# Substitutions in a nanobody against an AfsR/SARP family transcriptional regulator

The binder covers a mostly helical surface of an AfsR/SARP family transcriptional regulator from Trebonia sp. Leucine and phenylalanine side chains lie there among acidic residues and arginines, with short loops alongside. All structures and changes in binding described here come from computation, not from measurement.

Target sequence: MTAWRDEREIQAGQPRQLAVLGMLATRANRVVSRGELVDAVWGEEPPATAEGGIYTYVAGLRRALEPDRPRRAPDRPRRAPARVLVSAGGGYMLRLDPGCLDAGVFEQRLSQARDSRVAGDAAAAERAVTEALALWRGLPFAGVPGPFAEAERHRLGELRTGAAEDRADLLLMLGRAAEAVPELTALVAAHP

Starting nanobody (VHH) sequence: QVQLQESGGGLVQAGGSLRVSCAASGRYTGFLNMAWFRQAPGKEREFLAAMDYVGFTDYGDSVRGRFTISRDYAKNSVDLQLDGLRPEDTAVYYCAATYFGFNVANPESYSYWGQGTQVTVSS

A model of the two together, with the target as the first chain:
Amino acid sequence: MTAWRDEREIQAGQPRQLAVLGMLATRANRVVSRGELVDAVWGEEPPATAEGGIYTYVAGLRRALEPDRPRRAPDRPRRAPARVLVSAGGGYMLRLDPGCLDAGVFEQRLSQARDSRVAGDAAAAERAVTEALALWRGLPFAGVPGPFAEAERHRLGELRTGAAEDRADLLLMLGRAAEAVPELTALVAAHP
Amino acid sequence: QVQLQESGGGLVQAGGSLRVSCAASGRYTGFLNMAWFRQAPGKEREFLAAMDYVGFTDYGDSVRGRFTISRDYAKNSVDLQLDGLRPEDTAVYYCAATYFGFNVANPESYSYWGQGTQVTVSS
Repeated sequence: MTAWRDEREIQAGQPRQLAVLGMLATRANRVVSRGELVDAVWGEEPPATAEGGIYTYVAGLRRALEPDRPRRAPDRPRRAPARVLVSAGGGYMLRLDPGCLDAGVFEQRLSQARDSRVAGDAAAAERAVTEALALWRGLPFAGVPGPFAEAERHRLGELRTGAAEDRADLLLMLGRAAEAVPELTALVAAHP
Repeated sequence: QVQLQESGGGLVQAGGSLRVSCAASGRYTGFLNMAWFRQAPGKEREFLAAMDYVGFTDYGDSVRGRFTISRDYAKNSVDLQLDGLRPEDTAVYYCAATYFGFNVANPESYSYWGQGTQVTVSS
């Protein structure tokens, strides 16, 4: 499960709340300081209320990430704090299962494609790149404000473009030029 | 086809300093999240420091305050400054990189690895 999918599933939240989630997810299982979150959302010109805003956004994220946590009877302690989003050391940490943390499937497919191409198996390389591109499910961080989200959108877009270029090259190597035409046309439109 | 090349290892006296560098080559290397690990004989790889592609850093507890990760844009490298070296810092130092690492301290999060550079700290 990629950060794109999790973030898309929670897109109903406030835009800045999504920026906080994106920063925490990108650095999952590590404490992200309040200052780092302020920087990720607002950059160098945060409002005076930025840290209070972070607190509010984290509270909203906790509710969204644990929606089936009803308040118990008045004389019982509240359910334990969110297992997924914890406070620690002057900041916050998003906890993800270890399996989700190693899920770089797009990158794994591109690595497989590279290895296949070096071994001279262009057909296997093309299949791996095609599988990598098929993981793309819309625009990551769409509508998410702040300098971190802007940088991440640009990076992910460039990496996708590189994979599309690799696929087109592989199709040409395989003598499948007609299949490469739509890909090359789209690349020219995006990069005149 | 990302390739990582470490340099700057060597022999140094206790209390001394070294700078190890990791040059990344290939396409889109400016979008890599980079990290340094080390491995002493008979030990597991130990996380030292990471820098994501926008410059955010993280450090392992054992080296916080002594080691500093930085990016050298002129050399297109990510460097680790090793200060206050002790004999127990003797290890092979590895550069690692990935585009989508979510647990920077876990070596399995990294898709690309250098061959390592030996750092030896004598008493």

Numbering runs sequentially along each chain and follows no antibody scheme. Substitutions are always in the binder. Each candidate is built on and compared with the baseline, the best design up to that point, which is initially the starting nanobody.

## Y28N/S111H

Y28 in CDR1 rests against target E158, L159 and G162, while S111 in CDR3 hydrogen-bonds to target E107. For binding to the target, Y28N/S111H is predicted to be strongly detrimental. No reliable pose emerges. Losing the ring's surface or crowding E107 could each be responsible.

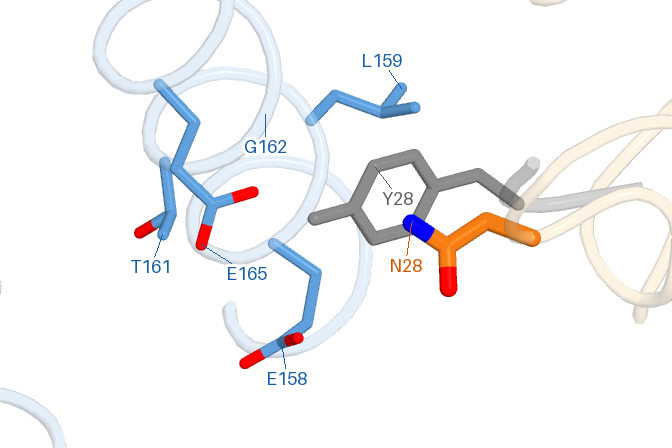
Superposed close-up of Y28N near target E158, L159 and G162, with the old side chain gray, the new one orange and target residues blue. Throughout, dashed lines are the polar contacts of just the one model drawn; some don't hold up in repeat predictions, and the text doesn't count them.

## D58W/N106Y

D58 in CDR2 forms a salt bridge with target R30, and N106 in CDR3 only grazes target D102. The D58W/N106Y variant is predicted to bind far less strongly than the baseline. Its placement is uncertain, but the pair removes a complementary charge and adds rings that may not fit.

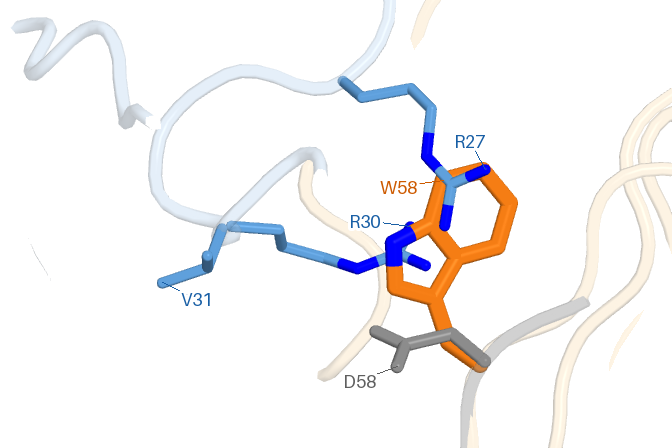
Superposed close-up of D58W near target R27, R30 and V31.

## F31V/S109Q

F31 in CDR1 lies against target H154, R155 and E158, and its backbone hydrogen-bonds to R155. S109 in CDR3 hydrogen-bonds to target D102. With F31V/S109Q, the binder is expected to grip the target much more loosely. No dependable complex is obtained. Valine may cover too little of the helix, or glutamine may be too long to replace serine.

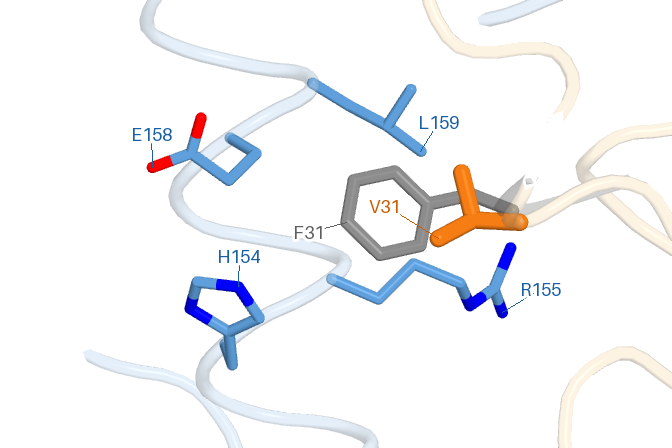
Superposed close-up of F31V near target H154, R155 and E158.

## F31E/Y99R

This candidate changes the same CDR1 ring together with Y99 in CDR3, which contacts target E107 and L159 and bonds through its backbone to target E107 and R155. The computed effect of F31E/Y99R on binding is severely detrimental, and the pose is unresolved. Both substitutions put charges near the nonpolar target L159, which may be costly.

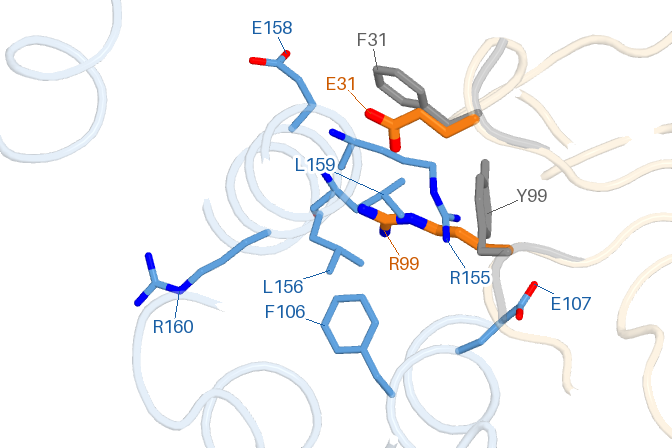
Superposed close-up of F31E/Y99R near target E107, R155, E158 and L159.

## F31D/T98N/V104W

Besides F31 on the target's R155 helix, this set alters two CDR3 residues: T98, hydrogen-bonded to target E107, and V104, resting on target R30. The F31D/T98N/V104W variant binds far more weakly than the baseline in the prediction. Its contacts cannot be assigned with confidence. An aspartate near target E158 might be repelled, although either CDR3 change could also matter.

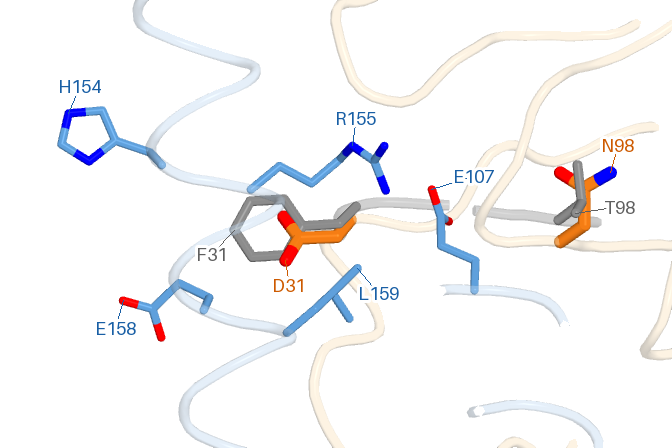
Close-up of F31D/T98N near target E107, R155 and E158.

## Y53P/G101M

Y53 in CDR2 lies on target A151, E152 and R155 and hydrogen-bonds to the first two. G101 in CDR3 just brushes target T26. Once Y53P/G101M is made, the modelled grip is much looser, with no trustworthy pose. Proline lacks the ring and hydroxyl behind those contacts, and methionine may crowd a position that glycine leaves open.

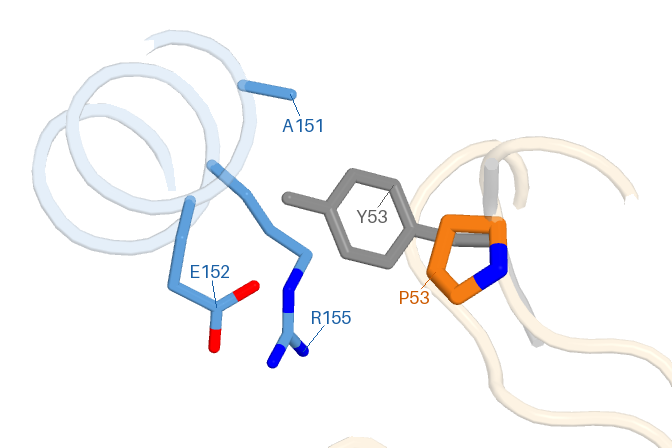
Superposed close-up of Y53P near target A151, E152 and R155.

## V104A/N106S/S111D

In CDR3, V104 contacts target R30, N106 skims target D102, and S111 hydrogen-bonds to target E107. V104A/N106S/S111D is predicted to be highly detrimental to binding. The binder finds no well-defined position. Repulsion between the new aspartate and E107 is plausible, though not separable from the other changes.

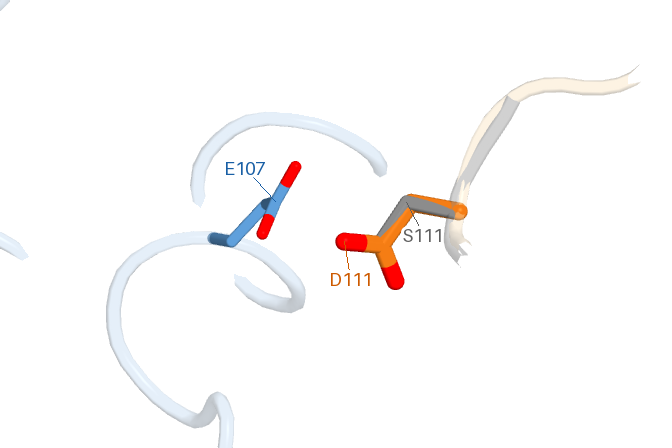
Superposed close-up of S111D near target E107.

## S111G/Y112I

These CDR3 neighbors each make a hydrogen bond, S111 with target E107 and Y112 with target R114, against which it also lies. The S111G/Y112I variant is expected to bind much less strongly than the baseline. The model leaves its pose in doubt, but removing both hydroxyls probably weakens this polar edge.

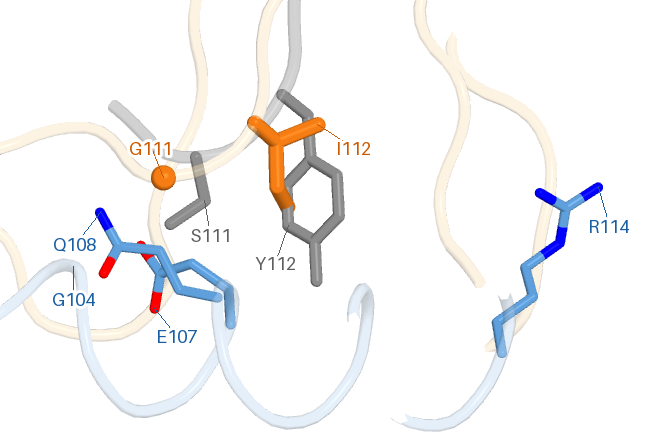
Close-up of S111G/Y112I near target E107 and R114.

## F100W/F102Y

F100 in CDR3 nestles against target F106, E107, L156 and L159. Binder F102, in the same loop, contacts target A25, T26, A28 and L101. With F100W/F102Y, the binder is predicted to hold the target more loosely than the baseline does.

W100 keeps the old contacts and adds target A103. Y102 retains only target L101, and binder Y53 no longer rests on target E152. The enlarged side chains may fit less well, although neither is tested alone.

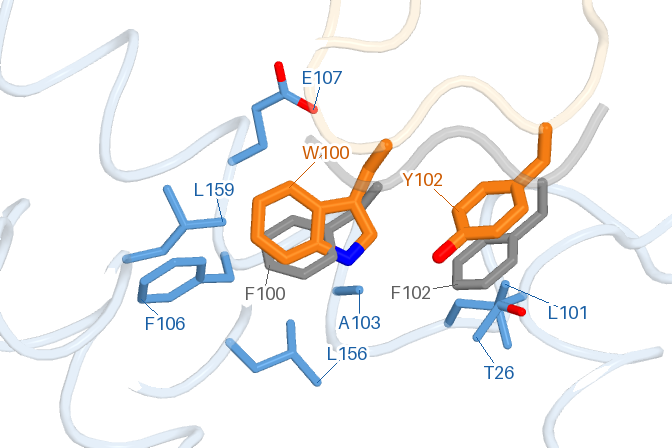
Close-up of F100W/F102Y near target T26, L101, F106, L156 and L159.

## Y28F/D58N/Y112F

Binder Y28 covers target E158, L159 and G162, binder D58 pairs with target R30, and binder Y112 hydrogen-bonds to target R114. For predicted binding, Y28F/D58N/Y112F is strongly detrimental, and no credible pose results. Shapes are nearly preserved, which suggests that the lost charge or at least one hydroxyl matters.

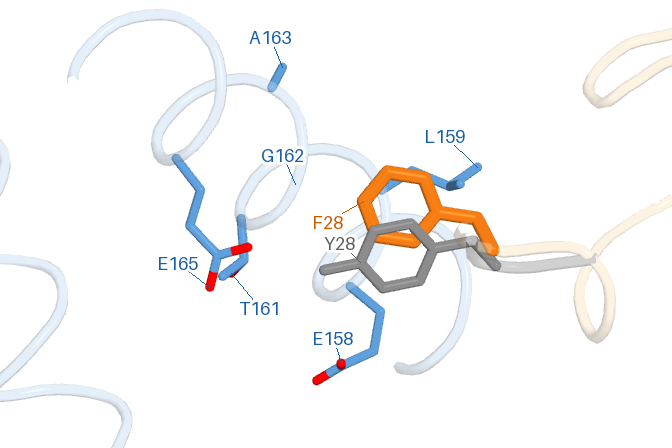
Superposed close-up of Y28F near target E158, L159 and G162.

## F56L/D58L/F102P

F56 in CDR2 contacts target M23, R27 and E36. Binder D58 bridges to target R30, and binder F102 sits between target A25, T26, A28 and L101. Modelled binding of the F56L/D58L/F102P variant is far weaker than that of the baseline, and its orientation is undetermined. Proline may distort CDR3. As in the other candidates that replace D58, the salt bridge is also forfeited.

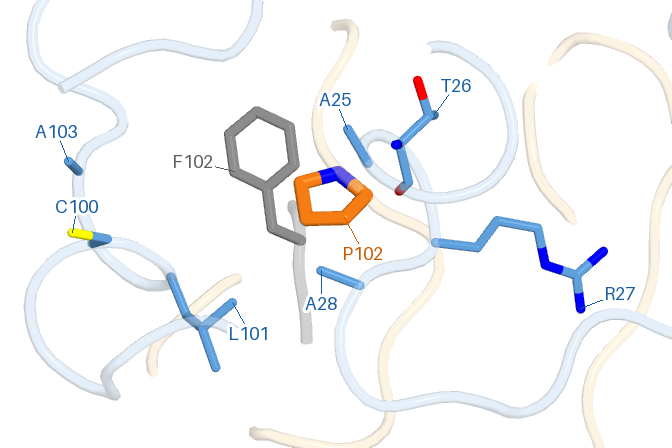
Superposed close-up of F102P near target A25, T26, A28 and L101.

## L32N/V54A

L32 in CDR1 has no persistent target contact, and V54 in CDR2 only grazes target A151. Once L32N/V54A is made, the binder is expected to grip the target more tightly. Both substitutions enter the baseline.

N32 now lies against target R155, while A54 makes no lasting contact. Binder R27 gains packing on target G162 and E165 but approaches the like-charged target R117. Binder Y28 leaves target E158 and L159, and binder F31 leaves target H154. A polar amide may suit the arginine's surroundings and let CDR1 resettle, but these mixed changes do not fully explain the gain.

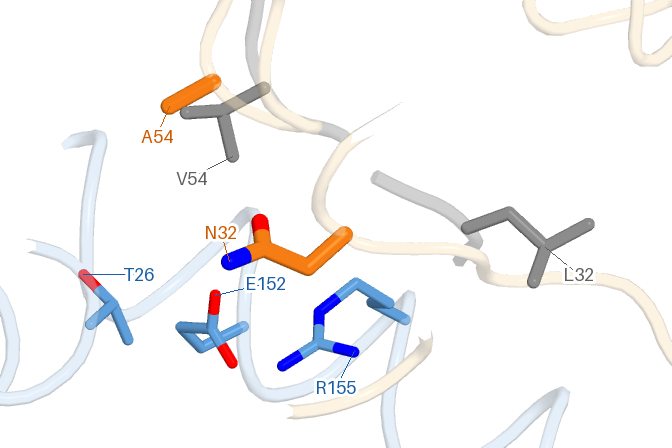
Superposed close-up of L32N/V54A near target T26, E152 and R155.

## T57N/F100L

T57 in CDR2 lightly touches target R27, while binder F100 rests on target F106, L156 and L159. T57N/F100L is computed to be detrimental to binding.

N57 remains marginal. L100 keeps the backbone hydrogen bond to target E107 but trades those hydrophobic partners for target A103. Leucine probably underfills the site. Taken with the tryptophan candidate, this suggests that phenylalanine is well sized here, although both comparisons include a second substitution.

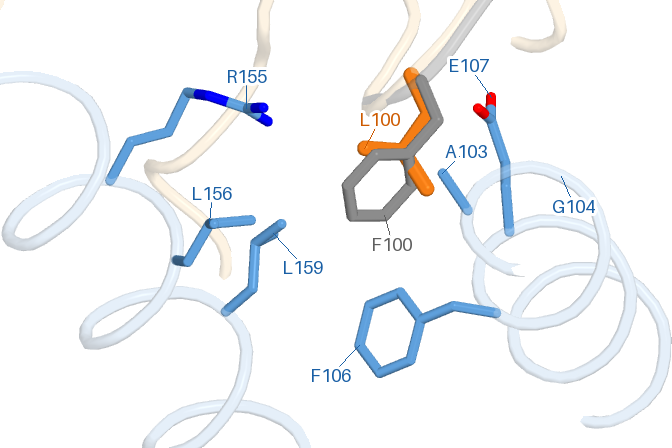
Close-up of F100L near target A103, F106, L156 and L159.

## F102L/N103G

In the current baseline, binder F102 contacts target A28, L96 and D102, and its CDR3 neighbor N103 hydrogen-bonds to target N29 and D102. The F102L/N103G variant is predicted to bind more strongly and becomes the baseline.

L102 settles against target A25 and L96, while G103 gives up the hydrogen bonds and skims the target surface. In CDR2, F56 gains contact with target D39, and the backbones of F56 and Y59 bond to target R27 and R30, respectively. A smaller hydrophobic residue beside a flexible glycine may let the binder seat more closely, offsetting packing lost at binder S111 and Y112.

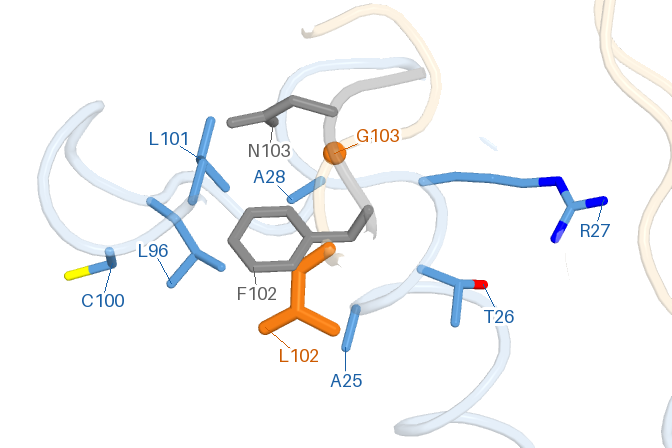
Close-up of F102L/N103G near target A25, T26, A28, L96 and L101.

## G30A/F31L

In CDR1, the G30 backbone hydrogen-bonds to target R155, which binder F31 now scarcely reaches. With G30A/F31L, the expected grip is about as tight as the baseline's, and the pair is not retained.

A30 rests on target R155 and L159, and L31 stays peripheral. Binder Y28 regains target L159, while binder R27 loses packing on target G162 and E165. These changes may cancel. The ring at binder position 31 appears dispensable in this pose, which need not hold for the starting one.

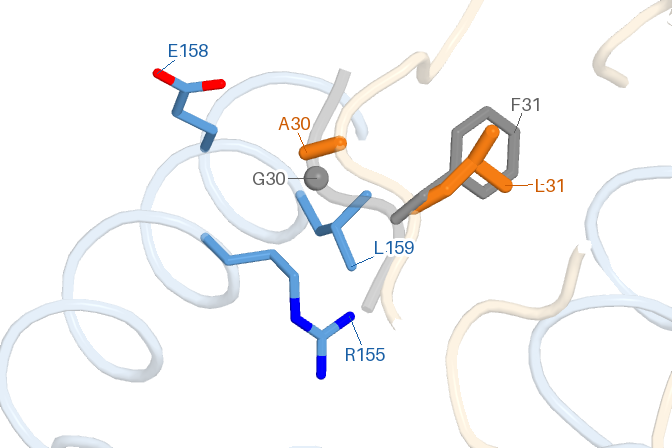
Close-up of G30A/F31L near target R155, E158 and L159.

## R27K/G30A/A105D

Binder R27 in CDR1 forms salt bridges with target E165, D166 and D169 but lies near target R117. Binder G30 bonds through its backbone to target R155, and A105 in CDR3 touches target R30. For binding to the target, R27K/G30A/A105D is predicted to be beneficial, and all three substitutions are carried forward.

K27 keeps the bridges to E165 and D166 and no longer approaches R117. D105 adds a bridge to target R30. A30 again contacts target R155 and L159, and binder Y28 hydrogen-bonds to the backbone of target G162 and A163. Since G30A brought no net gain alongside F31L, better charge matching is a plausible explanation, though no substitution is isolated.

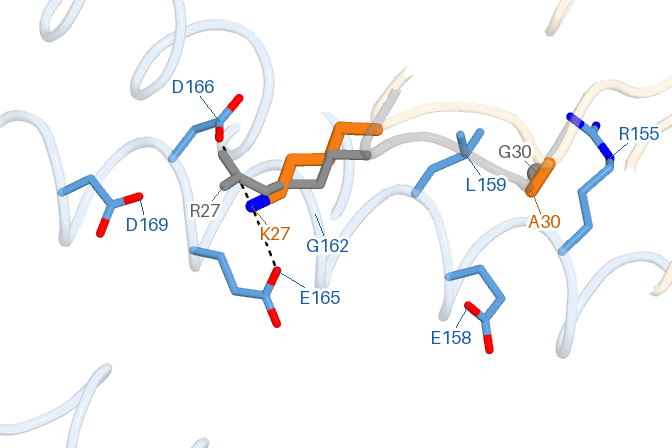
Close-up of R27K/G30A near target R155, L159, E165 and D166.

## Y99N/L102I

Binder Y99 lies on target F106, E107 and L159, with backbone bonds to target E107 and R155. Binder L102 contacts target A25, T26 and L96. The Y99N/L102I variant is predicted to bind about as strongly as the baseline and is not adopted.

N99 preserves both backbone bonds and loses F106. It adds a hydrogen bond to E107 as binder T98 loses its own. I102 shifts to target L101. The backbone bonds may matter more than the ring at position 99, although the earlier arginine candidate warns against assuming that any side chain fits.

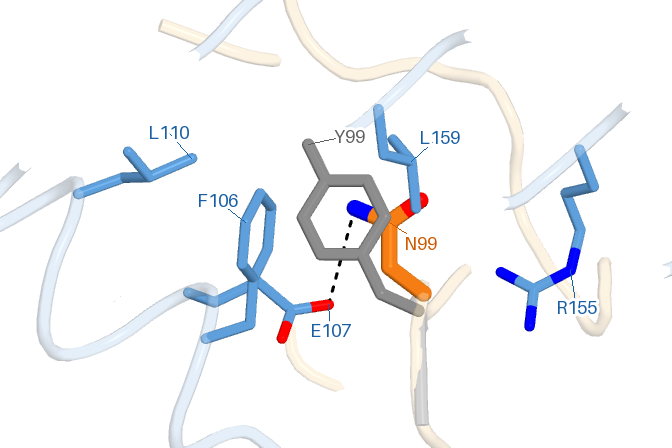
Close-up of Y99N near target F106, E107, R155 and L159.

## The resulting design and the target's preferences

The best design carries R27K/G30A/L32N/V54A/F102L/N103G/A105D. Its modelled interface is confident, and its predicted binding is far better than that of the starting nanobody.

Final sequence: QVQLQESGGGLVQAGGSLRVSCAASGKYTAFNNMAWFRQAPGKEREFLAAMDYAGFTDYGDSVRGRFTISRDYAKNSVDLQLDGLRPEDTAVYYCAATYFGLGVDNPESYSYWGQGTQVTVSS

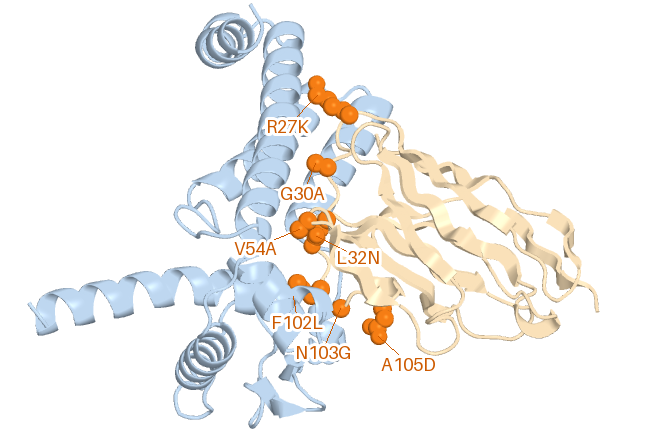
The whole final complex, with the target pale blue, the binder pale orange and side chains that differ from the start as orange spheres.

The predictions favor a hydrophobic center, with binder F100 against target F106, L156 and L159 and binder Y28 covering the adjoining helix surface. Binder position 99 supplies backbone bonds to target E107 and R155 and tolerates tyrosine or asparagine. A medium aliphatic residue at binder position 102, followed by glycine, suits the patch around target A25, T26 and L96. In CDR2, aromatic Y53 lies on target A151, H154 and R155, and F56 on target M23 and F148.

Around this center, the models favor complementary charge. Binder K27 faces target E165 and D166, while binder D58 and D105 pair with target R27 and R30, respectively. The small hydroxyl-bearing binder residues T98 and S111 sit beside target E107.

The predictions disfavor resizing binder F100, removing the charge of binder D58, placing acidic side chains beside target E107 or E158, and introducing proline at binder positions 53 or 102. Each preference is inferred from combined substitutions, so the contribution of any single position remains uncertain.